# Designing a nanobody against liver fatty acid binding protein

The target is liver fatty acid binding protein from Plakobranchidae.

Target sequence: MNPAFFGTWKLDKSRSTGKEAFAKAMGVPDEKFAIFDKLELTVTIAPEGSDYKYGFEFAGGPTTQSTSYIVTIGKPIEVTALDGSKAELVLNVEGDTVKESYTTDRGNWTTTRTVSGNEMTLVSVAGDAKLTQVLVKA

Starting nanobody, numbered sequentially: QWQLVESGGGLVQAGGSLRLSCTASGFTLSKYLNGWYRQTAGNEREWVAFILIEGLAVYADSVKGRFTISRDNAKNTVYLQMNSLKPEDTAVYYCAALNLFDTDDDHWGQGTPVTVSS

Co-folded model of the target and the binder:
Amino acid sequence: MNPAFFGTWKLDKSRSTGKEAFAKAMGVPDEKFAIFDKLELTVTIAPEGSDYKYGFEFAGGPTTQSTSYIVTIGKPIEVTALDGSKAELVLNVEGDTVKESYTTDRGNWTTTRTVSGNEMTLVSVAGDAKLTQVLVKA
Amino acid sequence: QWQLVESGGGLVQAGGSLRLSCTASGFTLSKYLNGWYRQTAGNEREWVAFILIEGLAVYADSVKGRFTISRDNAKNTVYLQMNSLKPEDTAVYYCAALNLFDTDDDHWGQGTPVTVSS
Repeated sequence: MNPAFFGTWKLDKSRSTGKEAFAKAMGVPDEKFAIFDKLELTVTIAPEGSDYKYGFEFAGGPTTQSTSYIVTIGKPIEVTALDGSKAELVLNVEGDTVKESYTTDRGNWTTTRTVSGNEMTLVSVAGDAKLTQVLVKA
Repeated sequence: QWQLVESGGGLVQAGGSLRLSCTASGFTLSKYLNGWYRQTAGNEREWVAFILIEGLAVYADSVKGRFTISRDNAKNTVYLQMNSLKPEDTAVYYCAALNLFDTDDDHWGQGTPVTVSS
């Protein structure tokens, strides 16, 4: 994995596009999506021996919830969404790009990560819906 | 076969406090998104506060810092502590247990009126 991905990254929600369409494609009604859209997200990516540690911190005001995963390239792992639902993640590296494939009982999506300077761009695709997010290095 | 029973509403003076409770029977509250909506006459229902998985709480901007949501899984009950109440908080408050992906499996309380006098 390109070392440019390592660090702590904070979601800049003001630069996101396609959030509502992507949530709808995943079966989330607009009124329920509004609850999740209040969350602040911080992502930490670090080397962990020959693997990688992905840390996720969600903040909803005074409260926070953190989880982390040890990810081996090409190896399926189980991850848990904020609603308690399960997904299978397979992470692959394609040049300077990280590609994540998520499989769930309710739908599948892919997320492609690229880094330029202090910005990481995430493009998530589910069917015809596309979500673009920008994380800024903290 | 299921119930959500709300309590704790009423009349209170501005600056005062109320604690709303919502107890579930016939289903396990912690398997759902738990929280509160409120509605004033002639307006759409707005979300107020929700507990996501494992106690992560989110608040609407209008109540942040004044309201605290909590859940007691052993009692199958969710609470909303409402402090520093304002006349603008006057509404009917609805307890909700929402299934993120299946609106037909959402559970709603009947609502409890809260009136904040100036």

All structures here are computer models, and the effects on binding are predicted from them rather than measured.

## 1. A57L/V58L

In the binder's CDR2, A57 hydrogen-bonds through its backbone to target T63, and V58 rests on target L39. Introduced into the binder, A57L/V58L lowers the predicted affinity, so the starting design remains the parent sequence.

L57 keeps the bond, and L58 additionally reaches target I35 and G60. The added contacts do not explain the decline.

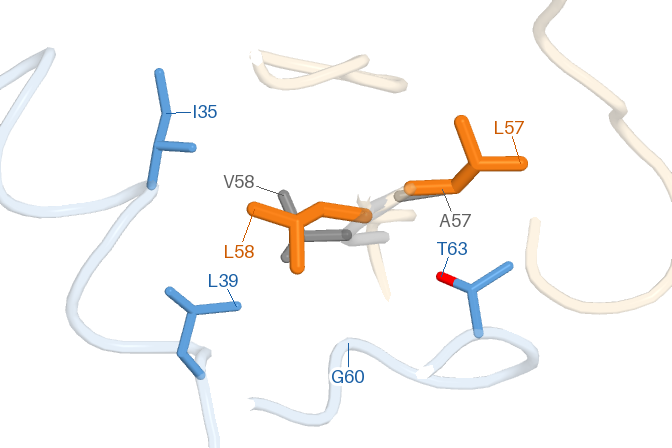
A57L/V58L near target I35, L39, G60 and T63, with old side chains gray, new ones orange and target residues blue. Here and below, any dashes link polar atoms that lie close in one sampled model; the text goes by what most predictions agree on, which may be fewer bonds.

## 2. F101Q

F101, in CDR3, lies against target G27, V28 and R106. The predicted effect of F101Q is unfavorable, and the variant is dropped.

Glutamine retains only R106, and binder L100 loses target V28. Reduced nonpolar packing on this target loop probably accounts for the cost in this background.

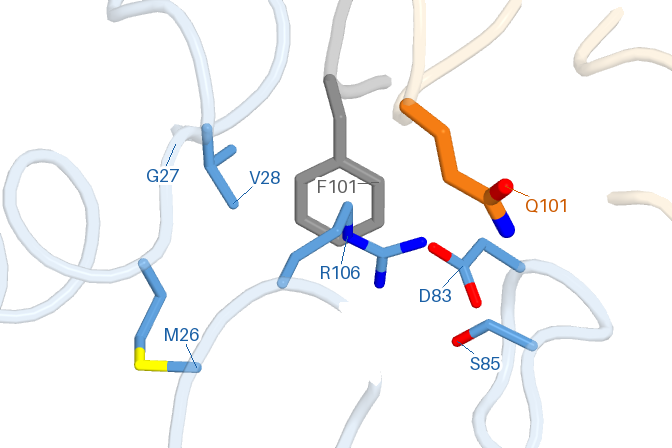
F101Q beside target G27, V28 and R106.

## 3. N99K

The backbone of CDR3 residue N99 hydrogen-bonds to target K32. Swapped into the parent sequence, N99K leaves predicted binding about the same and is not retained.

The bond survives, presumably because it needs no particular side chain. Binder Y37 and R45 gain polar contacts with target E31, perhaps offsetting packing lost by binder L52 and L100.

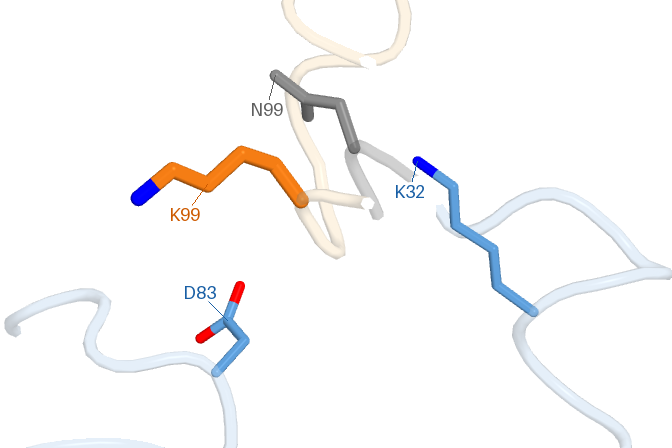
N99K with target K32 and D83.

## 4. L52F/G55T

In CDR2, L52 contacts target F36 and L39, while G55 grazes target T63. If the binder undergoes L52F/G55T, the complex is expected to form more readily. This variant becomes the parent sequence.

F52 spans target I35, F36, L39 and L82, whereas T55 stays peripheral. The ring probably fills this hydrophobic patch better, although neither substitution is tested alone.

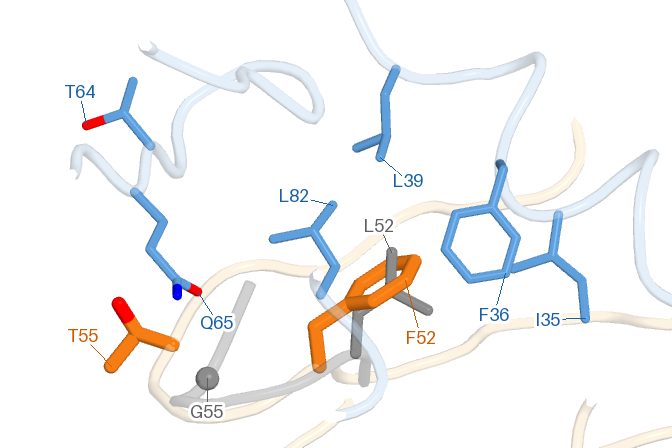
L52F/G55T among target I35, F36, L39, T64 and L82.

## 5. N99K

Binder N99 still makes its backbone bond to target K32. In the new parent sequence, N99K roughly conserves predicted affinity and is again set aside.

Lysine preserves that bond, while binder T103 loses its own hydrogen bond to K32, apparently at little cost.

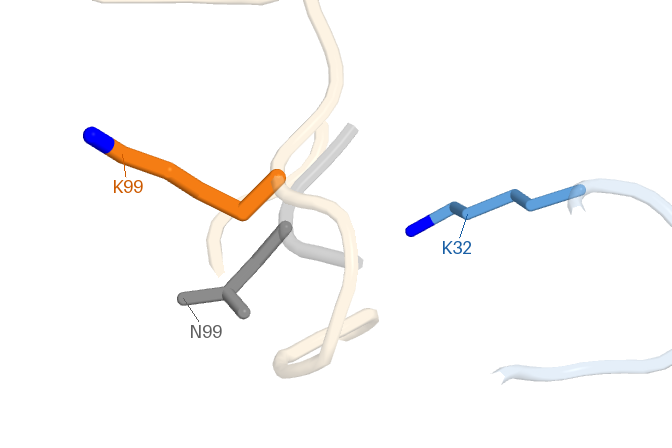
N99K next to target K32.

## 6. D105W

D105, in CDR3, has no lasting contact with the target. The computed effect of D105W is unfavorable for binding, so aspartate stays.

Tryptophan also finds no partner. The bond from binder T103 to target K32 disappears, but the previous variant tolerates that loss, leaving the cause unclear.

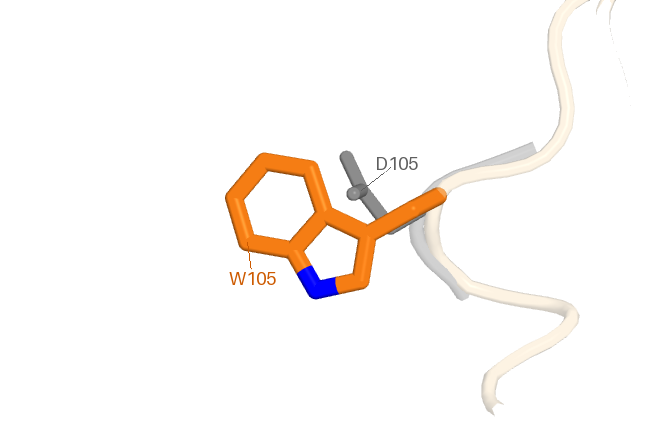
D105W, with no target residue near enough to show.

## 7. E54K/N99K/F101Q

Binder E54, in CDR2, skims target Q65, while N99 bonds to target K32 and F101 touches target V28 and R106. Swapped into the parent sequence, E54K/N99K/F101Q boosts predicted binding, and all three are carried forward.

K54 settles against Q65, K99 keeps the backbone bond, and Q101 hydrogen-bonds to the backbone of target M26. Since N99K alone is neutral and F101Q alone is unfavorable in an earlier background, the gain may come from E54K or from the combination.

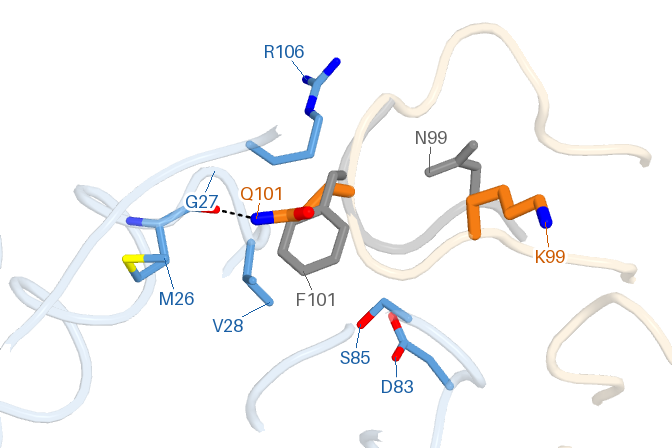
F101Q and N99K near target M26, G27, V28 and R106.

## 8. F52Y

Binder F52 sits among target F36, L39 and L82. With F52Y, the complex is predicted to form far less readily, and phenylalanine stays.

Tyrosine keeps these neighbors and hydrogen-bonds to the backbone of target I35, but binder W47 loses its contact with I35. Accommodating a hydroxyl in this nonpolar patch probably costs more than the bond returns.

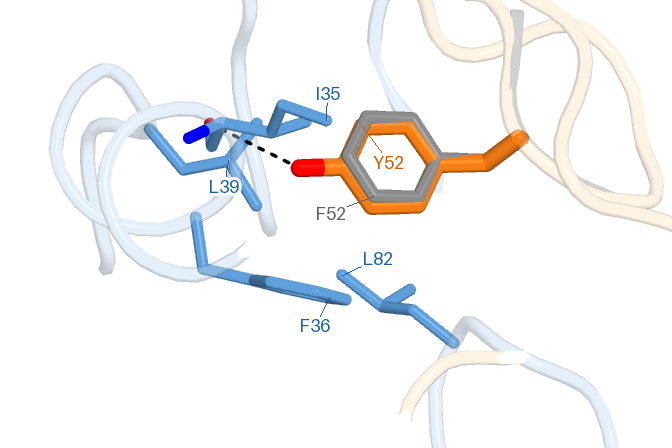
F52Y amid target I35, F36, L39 and L82.

## 9. D105W

Binder D105 still lacks a steady target partner. Introduced into the current parent sequence, D105W again compromises predicted affinity and is rejected.

W105 remains unengaged, while binder L98 and L100 lose target K32 and V28, respectively. The bulky replacement may disturb CDR3 indirectly.

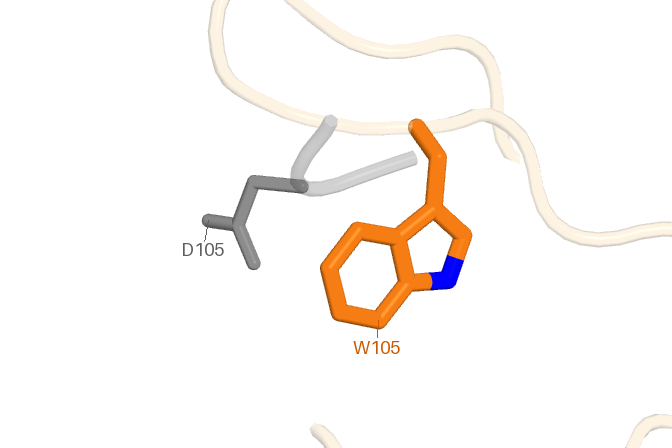
D105W, too distant from the target for any of its residues to appear.

## 10. I53Y/K99Y

I53, in CDR2, leans on target D83, and binder K99 bonds to target K32. I53Y/K99Y is unfavorable for modelled binding and is discarded.

Y53 spreads across target T80, L82, D83 and G84, with a backbone bond to L82, and Y99 adds a hydrogen bond to target R106. These gains leave the result unexplained.

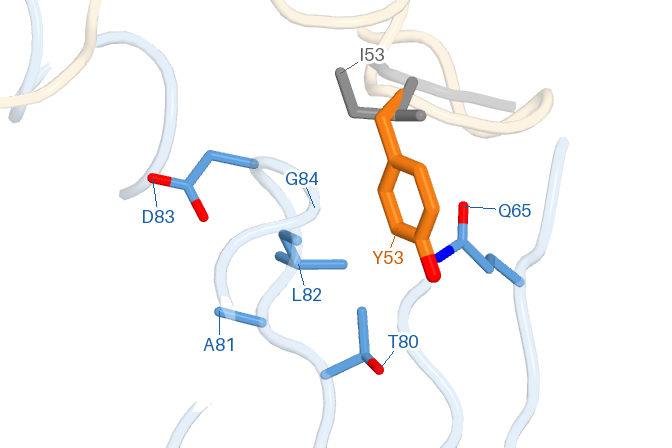
I53Y against target T80, L82, D83 and G84.

## 11. F50Y/Q101V/D106W

Binder F50 touches target I35, Q101 bonds to target M26, and D106 forms a salt bridge with target K32. Placed in the parent sequence, F50Y/Q101V/D106W severely impairs predicted binding and is not kept.

Y50 still meets I35, V101 engages target R106, and W106 lies on target E31 and K32. The salt bridge, the M26 bond and binder W47's contact with I35 all vanish, and any of these losses could contribute.

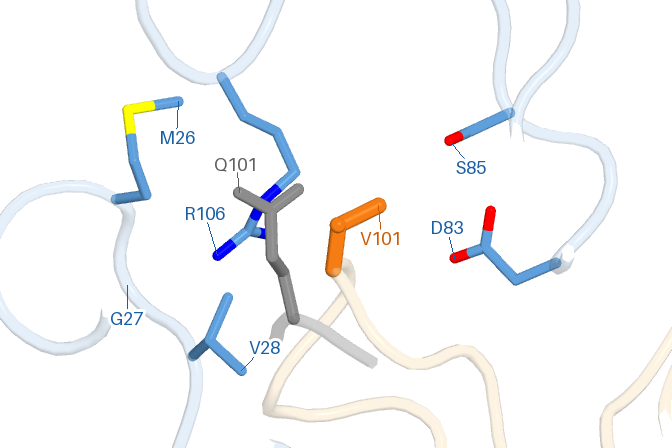
Q101V beside target M26, G27 and R106.

## 12. F50L

F50, in CDR2, rests against I35 on a target helix. If the binder undergoes F50L, the complex is expected to form more readily. The variant becomes the parent sequence.

Leucine touches the same residue, so the contacts offer no explanation. A smaller aliphatic side chain may simply fit more comfortably.

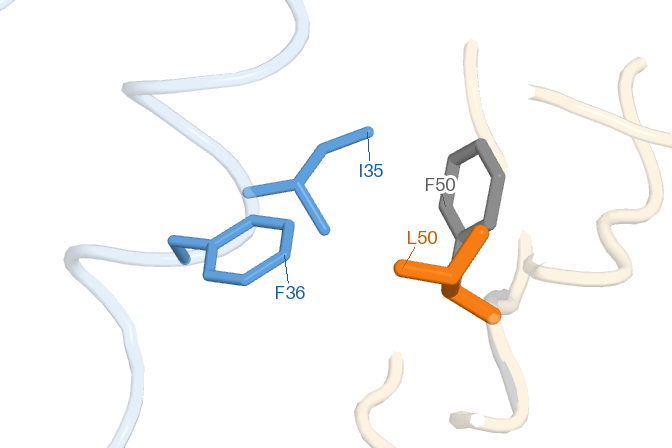
F50L facing target I35 and F36.

## 13. V58N

Binder V58 contacts target K38 and L39. Introducing V58N weakens the predicted affinity, so valine is retained.

Asparagine keeps L39 and hydrogen-bonds to the backbone of target I35, but gives up K38. The site seems to suit a compact nonpolar residue, consistent with the earlier variant containing leucine here.

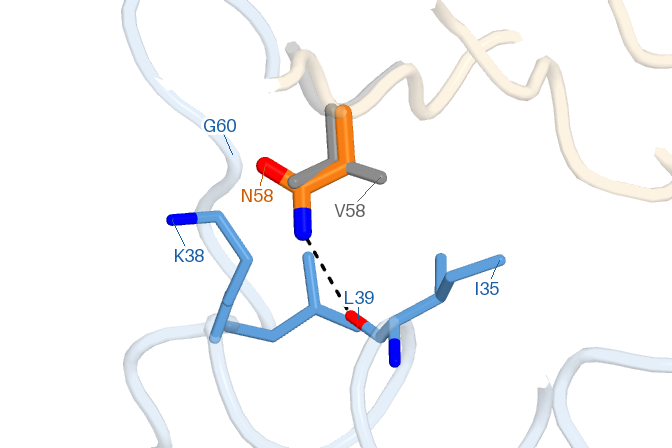
V58N near target I35, K38 and L39.

## 14. L98R/L100V/T103I

In CDR3, L98 touches target K32, L100 meets target V28, F36 and D83, and T103 lies on target P29. The predicted effect of L98R/L100V/T103I is strongly unfavorable, and the parent sequence stands.

The variant cannot be placed reliably on the target, so its contacts are unknown. Arginine might repel K32, and valine might be too short for leucine's site, but neither effect is isolated.

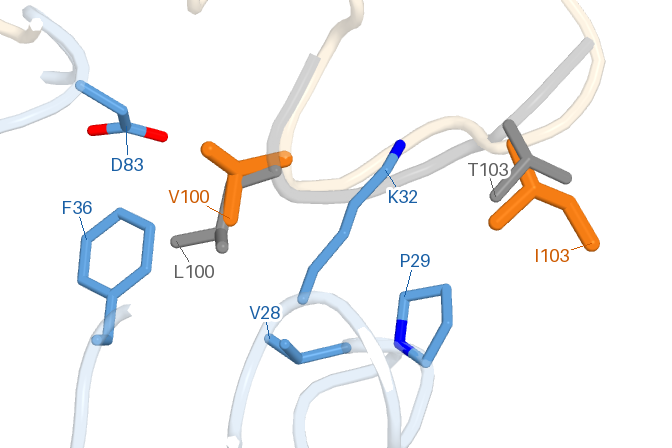
L100V and T103I, overlaid on the earlier design's pose, near target V28, P29 and F36.

## 15. F52L/L56F/L98E

Binder F52 and L56 share target L39 and L82, with L56 also covering target F58, A59 and T63 through Q65. Binder L98 touches target K32. Swapped in together, F52L/L56F/L98E greatly impairs computed binding and is dropped.

L52 loses L39, F56 loses F58 and L82, and binder A57 no longer bonds to T63. E98 gains a salt bridge with K32, but the disrupted CDR2 packing probably outweighs it.

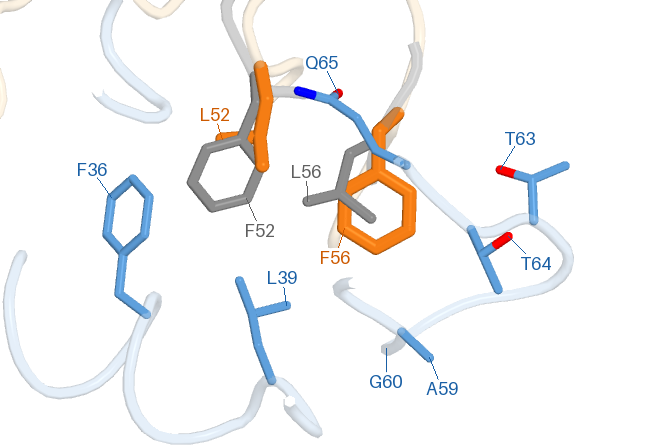
L56F and F52L with target F36, L39, A59 and T63.

## 16. I53K

Binder I53 lies against target D83. After I53K, the complex is predicted to form much less readily, so isoleucine stays.

Lysine makes no salt bridge with D83 and only brushes target Q65 and L82. Close packing seems to matter more here than a nearby opposite charge.

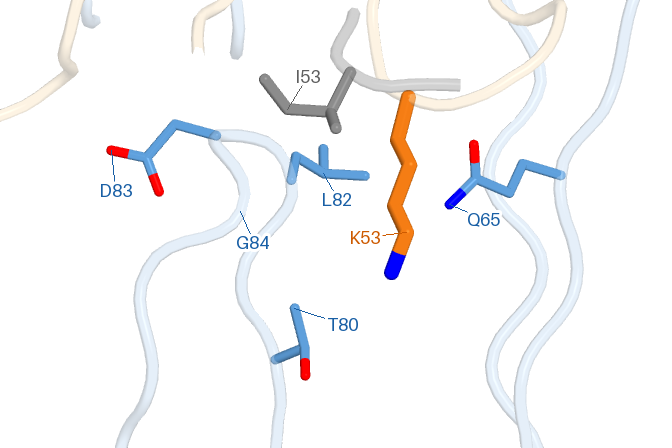
I53K beside target Q65, L82 and D83.

## 17. L50G/F52T

Binder L50 covers target I35, and F52 covers target F36, L39 and L82. Introduced into the binder, L50G/F52T sharply reduces predicted affinity and is rejected.

G50 makes no stable contact, and T52 hydrogen-bonds to target Q65 instead. Both are probably too small to cover the hydrophobic patch, and new polar contacts with target E31 do not compensate.

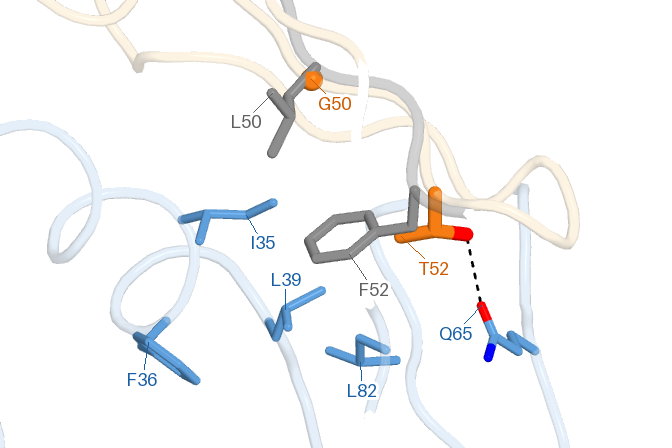
L50G/F52T near target I35, F36, L39, Q65 and L82.

## What the target wants from a binder

The best design carries F50L/L52F/E54K/G55T/N99K/F101Q. Its interface is modelled confidently, and it is predicted to bind far better than the starting nanobody.

Final sequence: QWQLVESGGGLVQAGGSLRLSCTASGFTLSKYLNGWYRQTAGNEREWVALIFIKTLAVYADSVKGRFTISRDNAKNTVYLQMNSLKPEDTAVYYCAALKLQDTDDDHWGQGTPVTVSS

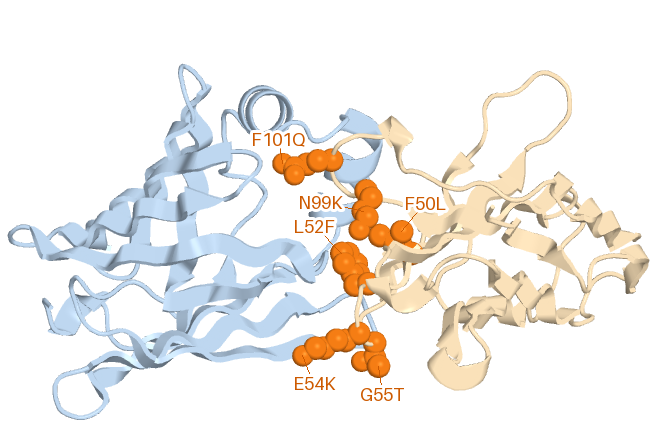
The final complex, with the target pale blue, the binder pale orange and the substituted side chains as orange spheres.

The predictions favor closely fitted hydrophobic cover over target I35, F36, L39 and L82. The binder supplies it with leucine at 50 and 56, phenylalanine at 52 and valine at 58, supported by L33, W47 and L100. Isoleucine suits position 53, against target D83.

Around this core, binder D61 and D106 form salt bridges with target K38 and K32, respectively. Positions 57 and 99 contribute backbone hydrogen bonds, and 99 accepts asparagine or lysine. Binder K54, T55 and Q101 are supported only as parts of combinations.

The predictions disfavor a hydroxyl on the ring at 52, lysine at 53, asparagine at 58, tryptophan at 105, and very small residues at 50 and 52 together. An added hydrogen bond or salt bridge appears to be a poor trade for nonpolar packing that already fits.